# A nanobody against a DUF1330 domain-containing protein

The binder covers a patch of helices and loops on its target, a DUF1330 domain-containing protein from Alphaproteobacteria. The patch offers charged side chains, exposed backbone around a pair of glycines, and a proline ring. Every structure here, and every gain, loss or tie, is a computed estimate and not a measurement.

Target sequence: MSKHRGHEHGLAILGEMLDFIFGISKLKELEVDMPAYLIADIEVTNPEGFKKYQEAVPATVEKHGGRYMVRGGDVEPMEGNWKPKRMVVLEFPNMTTLKKWYKSDDYQNIIADRTDNSIGNMVFVDGY

Starting nanobody: EVQLVESGGGLVQAGGSLRLSCVASGITSGLNYMAWYRQPPGNERDWVATIRGDKLYYADSVKGRFTVSRDNAKNTLYLQMNSLEPEDTATYYCWDMKNQIWGQGTLVTVSS

Structure prediction before any mutation:
């Protein structure tokens, strides 16, 4: 697809890109309420310090319109070599709101209680 | 396009009550992901309340005095403000989280 070709190939690729962009624009106008998710695996390294984070974070999520979908429920590894200890899934109204919460003073004022007392991975992902 | 228009602000004496309205037009979130904010004179915008589906959340400074409600048939979000204090003086804004749209605000002044 990313071929450096002559004018005729460029016009065809541009036409396909314009159709794709137009379709995305229509989707955003008609179905802009797709939720967004924070998905994290967390290994708590200092339970006492992490508890401060656990107690403080729900209010920040609620203020920003989010909710817990998973909060440390039992994990059953099924395939591959991924064996997470603690899983967290948050749902927000959309990606912009999720990022706004993450960057907010509300959350940033408590983030060290997580990062100093745990290790793990975290991603933000668009919902279906 | 989505538009939000607040109304109902004005001058009120301390201890009084006021009800603000936020009328939404266009394609909205169905008033399920909304918030009220306020901006006191010379200050930053402060969170007042959030509505998420059937759940309501309030800032500590307004709990017990302010109530959020909605009328989906009229596409209107309400903020009932009771026991008003001079510290409640601000321009009040509604916020649509999904569309990332602010209203233009309505001024509330609470006099001593």
């Amino acid at each position: 697809m990313s071929k450096h070709r002559g004018h005729e190939h460029g016009l065809a690729i541009l036409g396909e890109m314009l159709d794709f962009i137009f379709g995305i624009s229509k989707l955003k106008e008609l179905e802009v309420d797709m939720p967004a998710y924070l998905i994290a695996d967390i290994e708590v390294t200092n339970p006492e310090g992490f508890k401060k984070y656990q107690e403080a974070v729900p209010a920040t999520v609620e203020k920003h319109g989010g909710r817990y979908m998973v909060r440390g429920g039992d994990v059953e590894p099924m395939e591959g070599n991924w064996k997470p200890k603690r899983m967290v899934v948050l749902e927000f109204p959309n990606m912009t709101t999720l990022k706004k919460w993450y960057k907010s003073d509300d959350y940033q004022n408590i983030i060290a209680d997580r990062t100093d007392n745990s290790i793990g991975n975290m991603v933000f992902v668009d919902g279906y | 396009e989505v538009q939000l228009v607040e109304s109902g602000g004005g001058l009120v004496q301390a201890g009084g009550s006021l009800r603000l309205s936020c009328v939404a037009s266009g394609i909205t979130s169905g008033l399920n992901y909304m918030a009220w904010y306020r901006q006191p004179p010379g200050n930053e915008r402060d969170w007042v309340a959030t509505i998420r589906g059937d759940k309501l959340y309030y800032a500590d400074s307004v709990k017990g005095r302010f109530t959020v409600s909605r009328d989906n048939a009229k596409n209107t979000l309400y903020l009932q403000m009771n026991s008003l204090e001079p510290e409640d003086t601000a321009t009040y804004y509604c916020w649509d989280m999904k569309n990332q749209i602010w209203g233009q605000g309505t001024l509330v002044t609470v006099s001593s």

Numbering runs sequentially along each chain, not by an antibody scheme. The nanobody meets the target through its three binding loops, CDR1 to CDR3, and through framework residue Trp47. Each mutant makes one swap in the running best, which at first is the starting design.

## Lysine in place of Arg52

Q: The binder's Arg52, in CDR2, lies against the target's Gly65, Gly66 and similarly charged Arg67. It hydrogen-bonds to the Gly65 backbone and forms a salt bridge with Glu91. What does lysine here do to predicted affinity?

A: It lowers it sharply, and the mutant cannot be placed reliably on the target. Lysine keeps the charge but lacks arginine's flat, branched tip, which suggests that hydrogen-bond geometry matters more than charge alone.

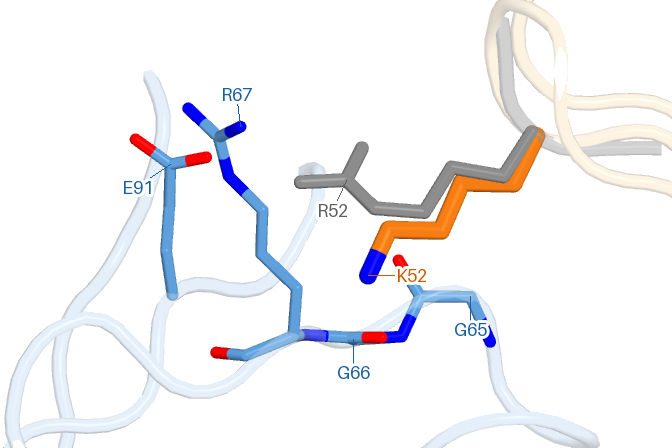
Lysine in place of Arg52, overlaid on the earlier pose near Gly65, Gly66, Arg67 and Glu91, with the old side chain gray, the new one orange and target residues blue. The close-ups each come from a single predicted structure, whose polar contacts are dashed; only those that persist from model to model count as bonds in the text.

## Lysine in place of Thr50

Q: The binder's Thr50, in CDR2, hydrogen-bonds to the backbone of the target's Lys63. Is a lysine mutant predicted to be better, worse or tied?

A: Worse by a wide margin, with no dependable binding arrangement. A long, positive side chain probably fits poorly where a small hydroxyl meets the backbone.

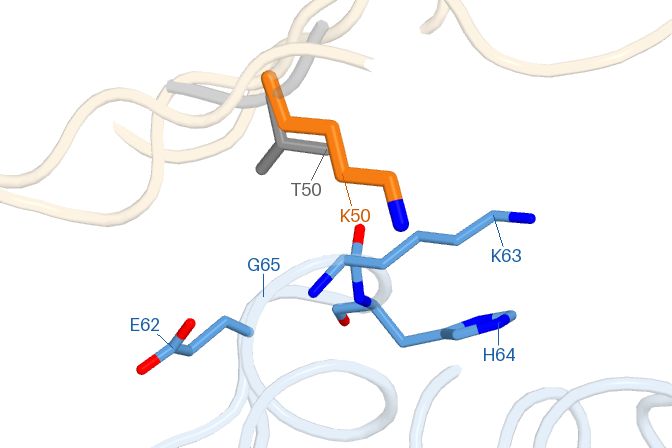
Lysine in place of Thr50, overlaid on the earlier pose beside target residues Glu62 to Gly65.

## Threonine in place of Arg52

Q: The binder's Arg52 spans the target's glycine loop and reaches Glu91. With threonine there, how well is the nanobody expected to bind?

A: Probably far less well, and its position becomes uncertain. Short, branched threonine may be unable to bring its hydroxyl to the loop's backbone.

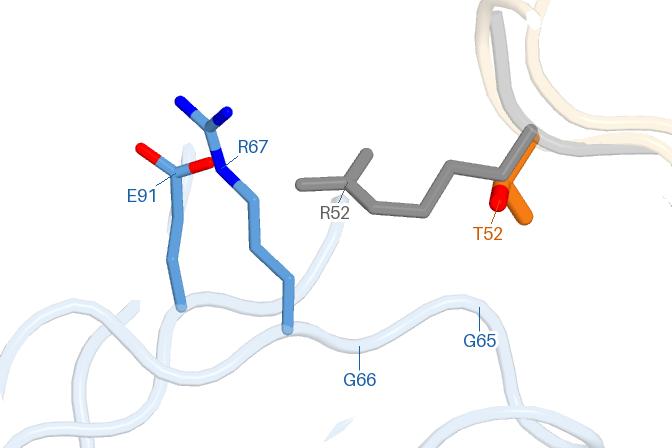
Threonine in place of Arg52, set on the earlier pose near the target's Gly65, Gly66, Arg67 and Glu91.

## Threonine in place of Gln100

Q: The binder's Gln100, in CDR3, rests on the target's Thr96 and hydrogen-bonds to Thr97. Is threonine likely to reinforce the interaction?

A: No, the prediction leaves it about as is, and the swap is not kept. Threonine still touches Thr96 but loses the bond to Thr97, so that bond seems to contribute little.

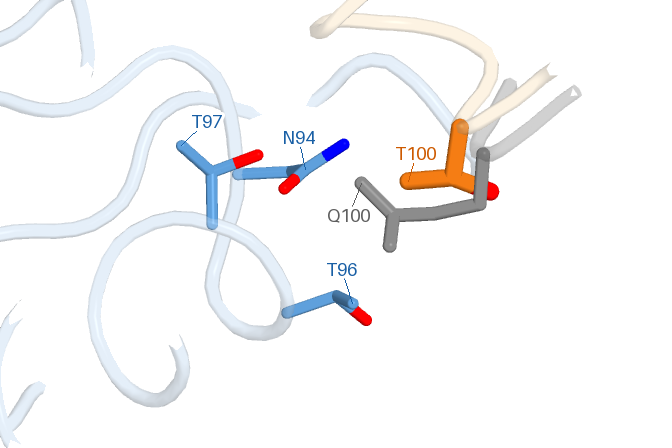
Threonine in place of Gln100, with the target's Asn94, Thr96 and Thr97.

## Aspartate in place of Tyr57

Q: The binder's Tyr57, in CDR2, leans on the target's Glu62. Is predicted binding better with aspartate, or not?

A: Not. It is much worse, and no trustworthy complex emerges. The swap removes a broad ring and brings a negative charge near a glutamate, and either could be responsible.

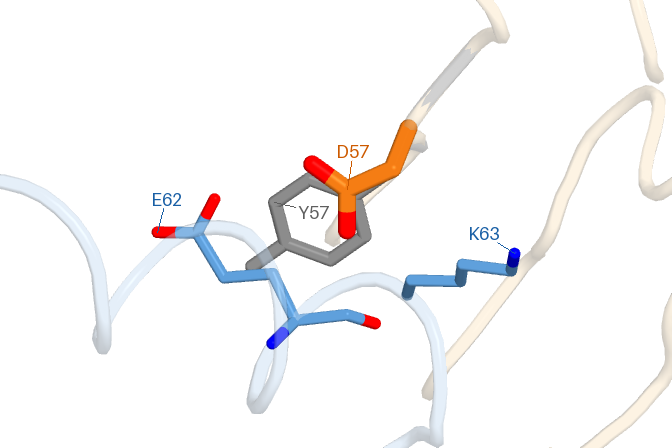
Aspartate in place of Tyr57, overlaid on the earlier pose by the target's Glu62 and Lys63.

## Valine in place of Thr50

Q: The binder's Thr50 bonds to the target's Lys63 backbone. Does valine compromise predicted binding relative to the running best?

A: Yes, severely, and the mutant finds no clear seat. Valine has nearly threonine's shape but no hydroxyl, which points to the hydrogen bond as the important feature.

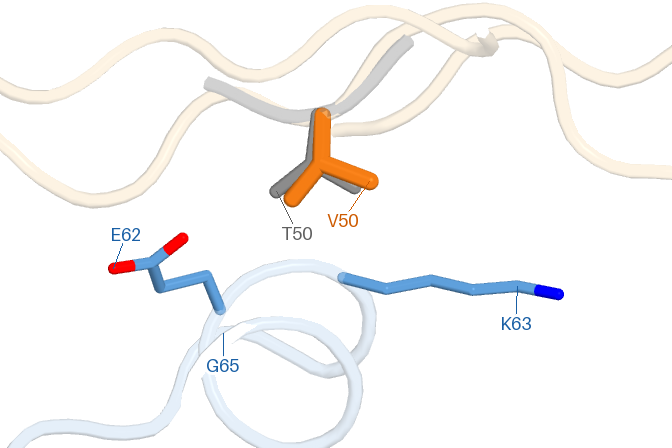
Valine in place of Thr50, set on the earlier pose near the target's Glu62, Lys63 and Gly65.

## Glutamate in place of Lys98

Q: The binder's Lys98, in CDR3, touches the target's Asp33 and Pro93. It hydrogen-bonds to the Asp33 backbone and, through its own backbone, to Asn94. What does glutamate do to predicted affinity?

A: It lowers it greatly, leaving the pose unresolved. Repulsion between the new carboxylate and Asp33 is a plausible cause.

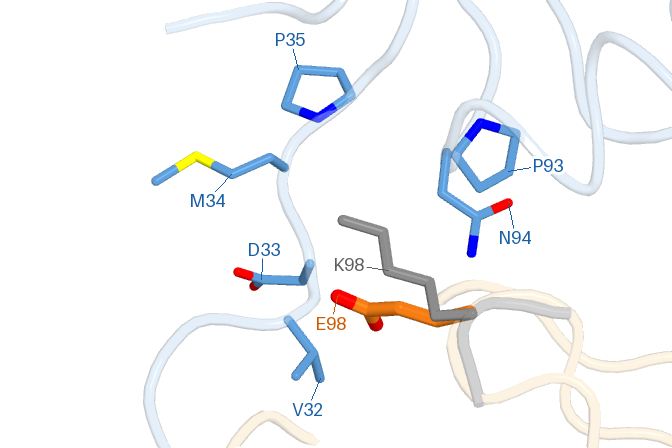
Glutamate in place of Lys98, overlaid on the earlier pose near the target's Asp33, Pro93 and Asn94.

## Leucine in place of Tyr33

Q: The binder's Tyr33, in CDR1, sits against the target's Pro93. Is the modelled leucine mutant better, worse or tied?

A: Far worse, with no convincing placement. Aromatic faces pair well with proline rings, and leucine probably cannot supply the same flat contact.

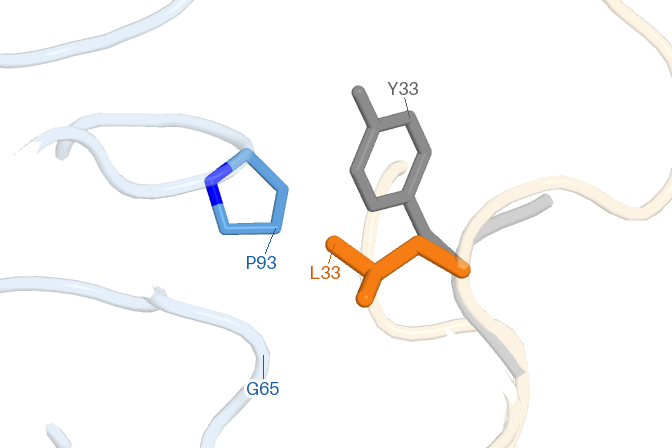
Leucine in place of Tyr33, set on the earlier pose by the target's Gly65 and Pro93.

## Methionine in place of Lys98

Q: The binder's Lys98 lies along the target's Asp33 and Pro93, bonding to the Asp33 backbone and to Asn94. With methionine there, how well is the nanobody expected to bind?

A: Probably about as well as before, so lysine stays. Methionine loses the bond to Asp33 but keeps the packing and the backbone link to Asn94. Positive charge appears dispensable here.

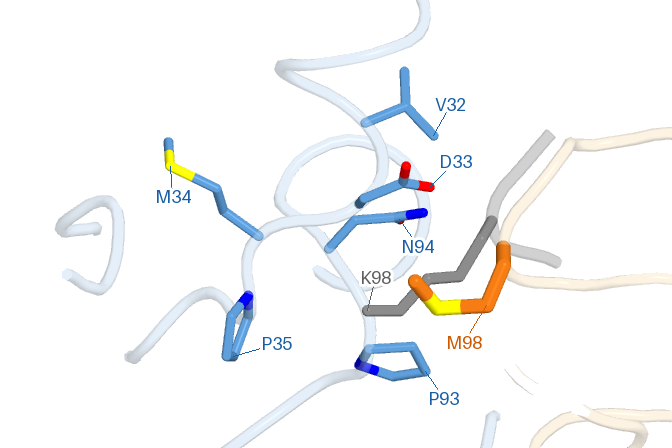
Methionine in place of Lys98, among the target's Asp33, Met34, Pro93 and Asn94.

## Glutamine in place of Arg52

Q: The binder's Arg52 bonds to the target's Gly65 backbone and pairs with Glu91. Is glutamine likely to reinforce the interaction?

A: No, it is predicted to undermine it badly, and the complex is poorly defined. Glutamine can form hydrogen bonds, but its amide may land in the wrong place for this loop.

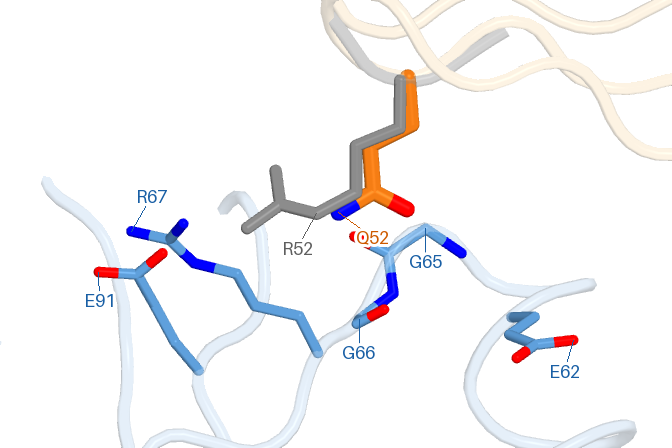
Glutamine in place of Arg52, overlaid on the earlier pose near the target's Glu62, Gly65, Gly66 and Glu91.

## Phenylalanine in place of Tyr57

Q: The binder's Tyr57 rests against the target's Glu62. Is predicted binding better with phenylalanine, or not?

A: Better, yes, and this mutant becomes the running best. The ring still covers Glu62, so the hydroxyl appears unnecessary. That unchanged contact does not explain the gain.

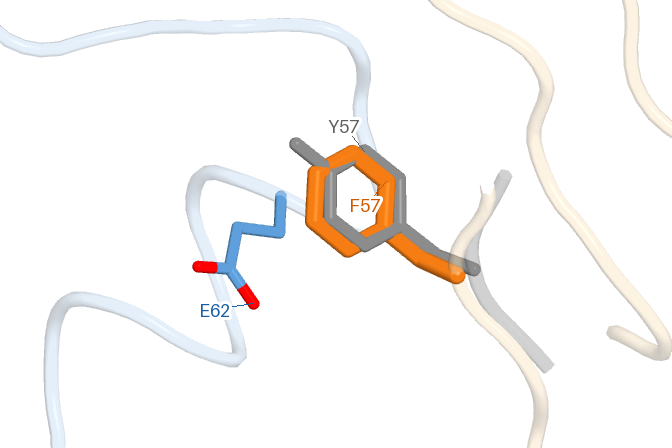
Phenylalanine in place of Tyr57, beside the target's Glu62.

## Leucine in place of Tyr33, with Phe57 present

Q: The binder's Tyr33 still contacts the target's Pro93. Does leucine compromise predicted binding relative to the new running best?

A: Yes, heavily, and again the pose is unreliable. Phe57 apparently cannot make up for losing the ring at Pro93.

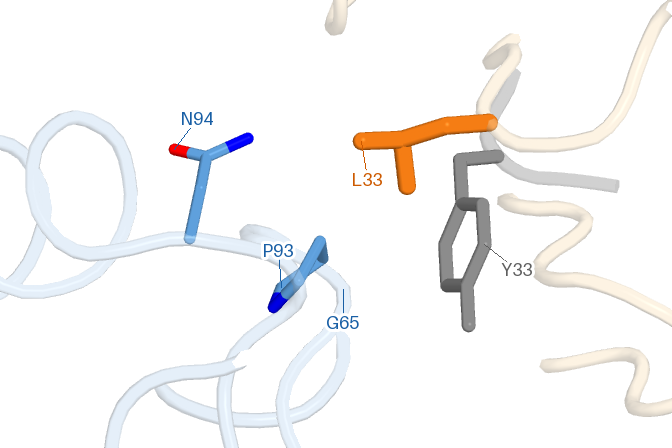
Leucine in place of Tyr33, with the target's Gly65, Pro93 and Asn94.

## Lysine in place of Arg52, with Phe57 present

Q: The binder's Arg52 still lies along the target's Gly65 to Arg67, but now bonds to the Gly66 backbone and shows no salt bridge. What does lysine do to predicted affinity?

A: It lowers it steeply, with no settled arrangement. Since there is no salt bridge to lose, fit against the loop is the likelier problem.

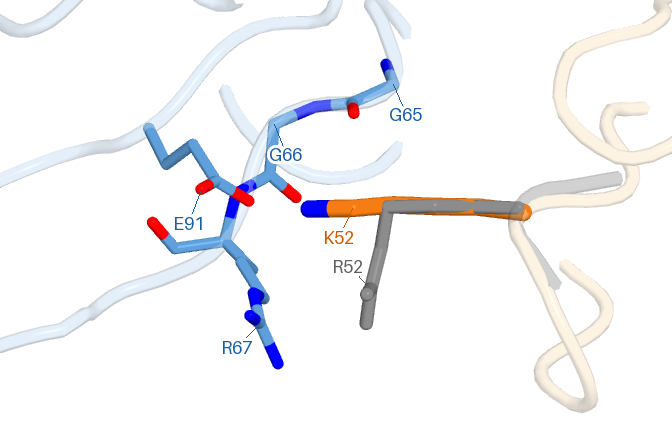
Lysine in place of Arg52, set on the earlier pose by the target's Gly65, Gly66, Arg67 and Glu91.

## Tyrosine in place of Lys98

Q: The binder's Lys98 retains its contacts with the target's Asp33, Pro93 and Asn94. Is a tyrosine mutant predicted to be better, worse or tied?

A: Better, and Tyr98 joins Phe57 in the running best. The new residue packs against Pro93 and Asn94 and keeps the backbone bond to Asn94. It gives up lysine's contacts with the target's Asp33, which gains a hydrogen bond from the binder's Tyr33.

Elsewhere, the binder's Met97 leaves the target's Gly65, and the binder's Gln100 loses a bond it had formed to the target's Lys100. Broader coverage of the proline loop may outweigh these losses, though several contacts shift at once.

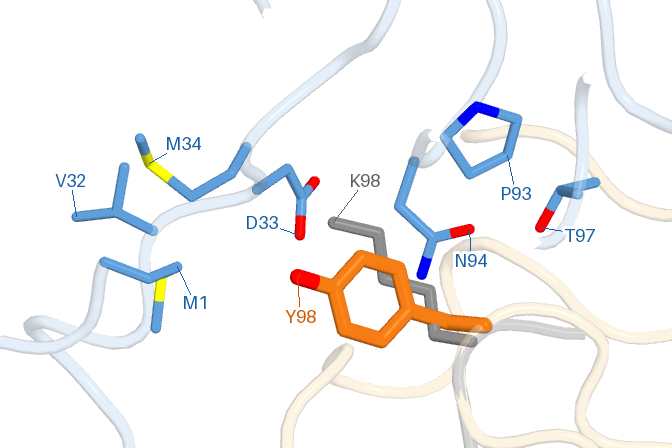
Tyrosine in place of Lys98, with the old binder overlaid on the new pose near the target's Asp33, Pro93 and Asn94.

## Leucine in place of Phe57

Q: The binder's Phe57 covers the target's Glu62. With leucine there, how well is the nanobody expected to bind?

A: Probably much less well, and no credible pose is found. Tyrosine and phenylalanine both serve here, so the position seems to need a flat ring and not merely a nonpolar group.

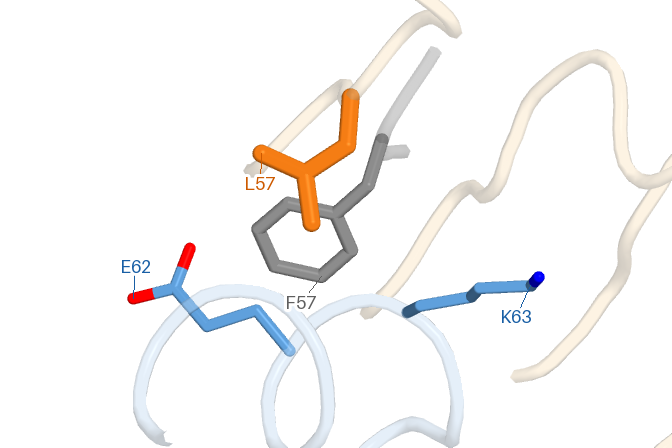
Leucine in place of Phe57, next to the target's Glu62 and Lys63.

## Threonine in place of Tyr33

Q: The binder's Tyr33 now touches the target's Pro93 and Asp33 and hydrogen-bonds to the latter. Is threonine likely to reinforce the interaction?

A: No, the predicted interaction is greatly weakened and the placement doubtful. Threonine offers a hydroxyl, but probably lacks the reach and surface of the ring.

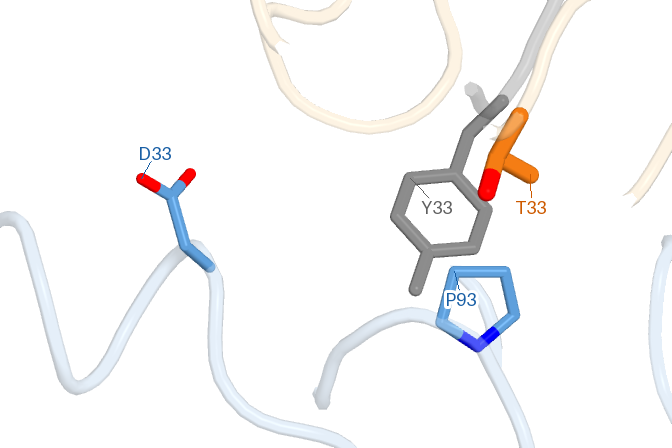
Threonine in place of Tyr33, with the target's Asp33 and Pro93.

## Lysine in place of Arg52, with Phe57 and Tyr98 present

Q: The binder's Arg52, beside the target's Arg67, once more bonds to the Gly65 backbone and pairs with Glu91. Is predicted binding better with lysine, or not?

A: Not. It is far worse, with no firm pose. The same result in each background suggests that lysine itself suits this loop poorly.

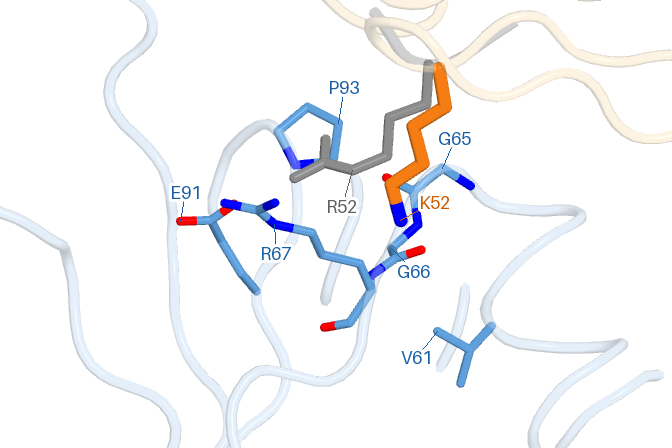
Lysine in place of Arg52, overlaid on the earlier pose near the target's Val61, Gly65 to Arg67, and Glu91.

## Asparagine in place of Arg52

Q: The binder's Arg52 holds the target's Gly65 backbone and Glu91 while lying close to the positive Arg67. Does asparagine compromise predicted binding relative to the running best?

A: No, it is a large improvement and becomes the running best. Asn52 hydrogen-bonds to the backbone of the target's Glu62 and Gly66 and rests on Gly65. The salt bridge goes, but so does the close approach of like charges. The binder's Met97 regains Gly65, while its Tyr33 loses the bond to the target's Asp33.

Asparagine probably holds its amide at just the right distance from the exposed backbone. Removing the charge is unlikely to be the whole story, since neutral threonine and glutamine fare badly, although both are tested in the starting design.

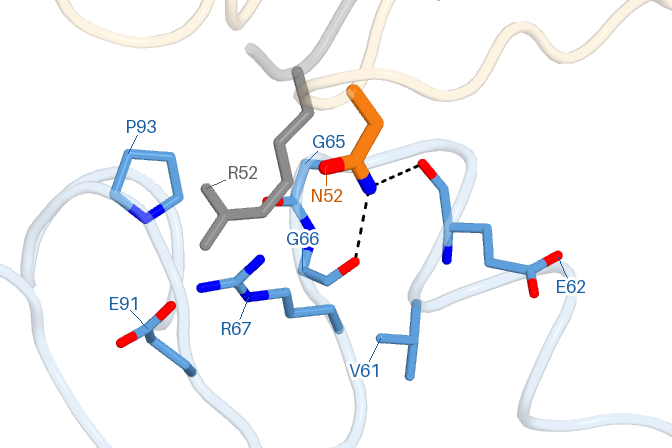
Asparagine in place of Arg52, with the target's Glu62, Gly65, Gly66, Arg67 and Glu91.

## Tyrosine in place of Asn52

Q: The binder's Asn52 touches the target's Gly65 and bridges the backbone of Glu62 and Gly66. What does tyrosine do to predicted affinity?

A: It lowers it drastically, and the complex cannot be modelled with confidence. A rigid, bulky ring probably crowds the loop and cannot reproduce the amide's bonds.

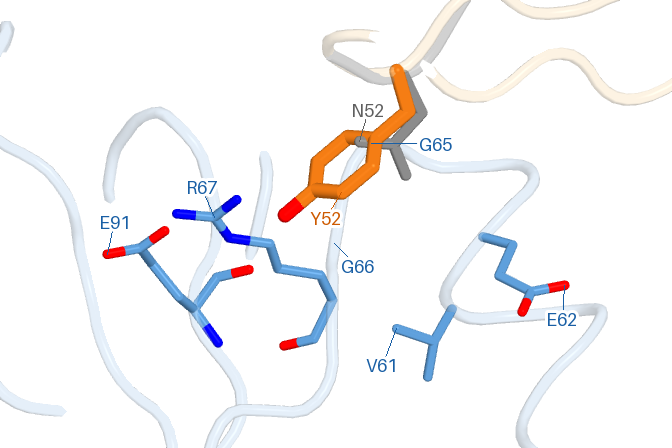
Tyrosine in place of Asn52, set on the earlier pose near the target's Glu62, Gly65 and Gly66.

## What this target wants from a binder

The best design carries asparagine in place of Arg52, phenylalanine in place of Tyr57 and tyrosine in place of Lys98. It is predicted to bind far better than the start, with a confidently modelled interface.

Final nanobody: EVQLVESGGGLVQAGGSLRLSCVASGITSGLNYMAWYRQPPGNERDWVATINGDKLFYADSVKGRFTVSRDNAKNTLYLQMNSLEPEDTATYYCWDMYNQIWGQGTLVTVSS

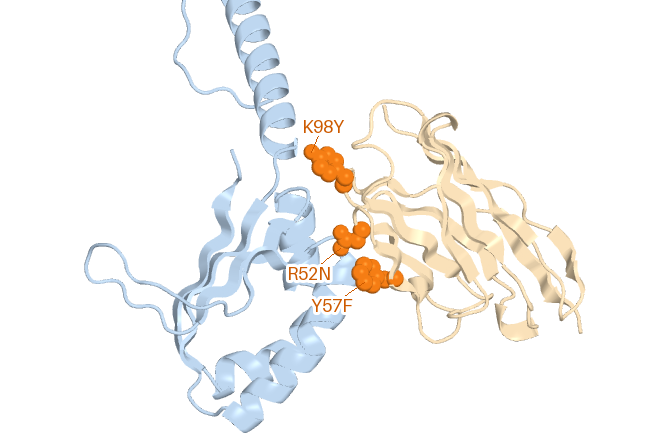
The whole final complex, with the target pale blue, the binder pale orange and the side chains that differ from the start as orange spheres.

Along the target's Glu62 to Gly66, the predictions favor small, precisely placed polar side chains that bond to backbone: the binder's Thr50 at Lys63, and Asn52 at Glu62 and Gly66. Beside them they favor an aromatic ring at binder position 57, preferably phenylalanine, over Glu62.

Around the target's Pro93, they favor tyrosines at binder positions 33 and 98. In the final model, Tyr98 keeps its backbone bond to Asn94 and also touches the target's Asp33, bonding to its backbone. Binder position 100 accepts glutamine or threonine against Thr96. The binder's Trp47, Trp95 and Met97 contact the target's Lys63, Lys100 and His64 respectively, but their importance is untested.

The predictions disfavor acidic side chains facing the target's Glu62 or Asp33, non-aromatic replacements at binder positions 33 and 57, and loss of the hydroxyl at 50. At 52 they disfavor lysine, threonine, glutamine and tyrosine, which suggests that exact fit to the backbone counts for more there than chemical resemblance or a salt bridge.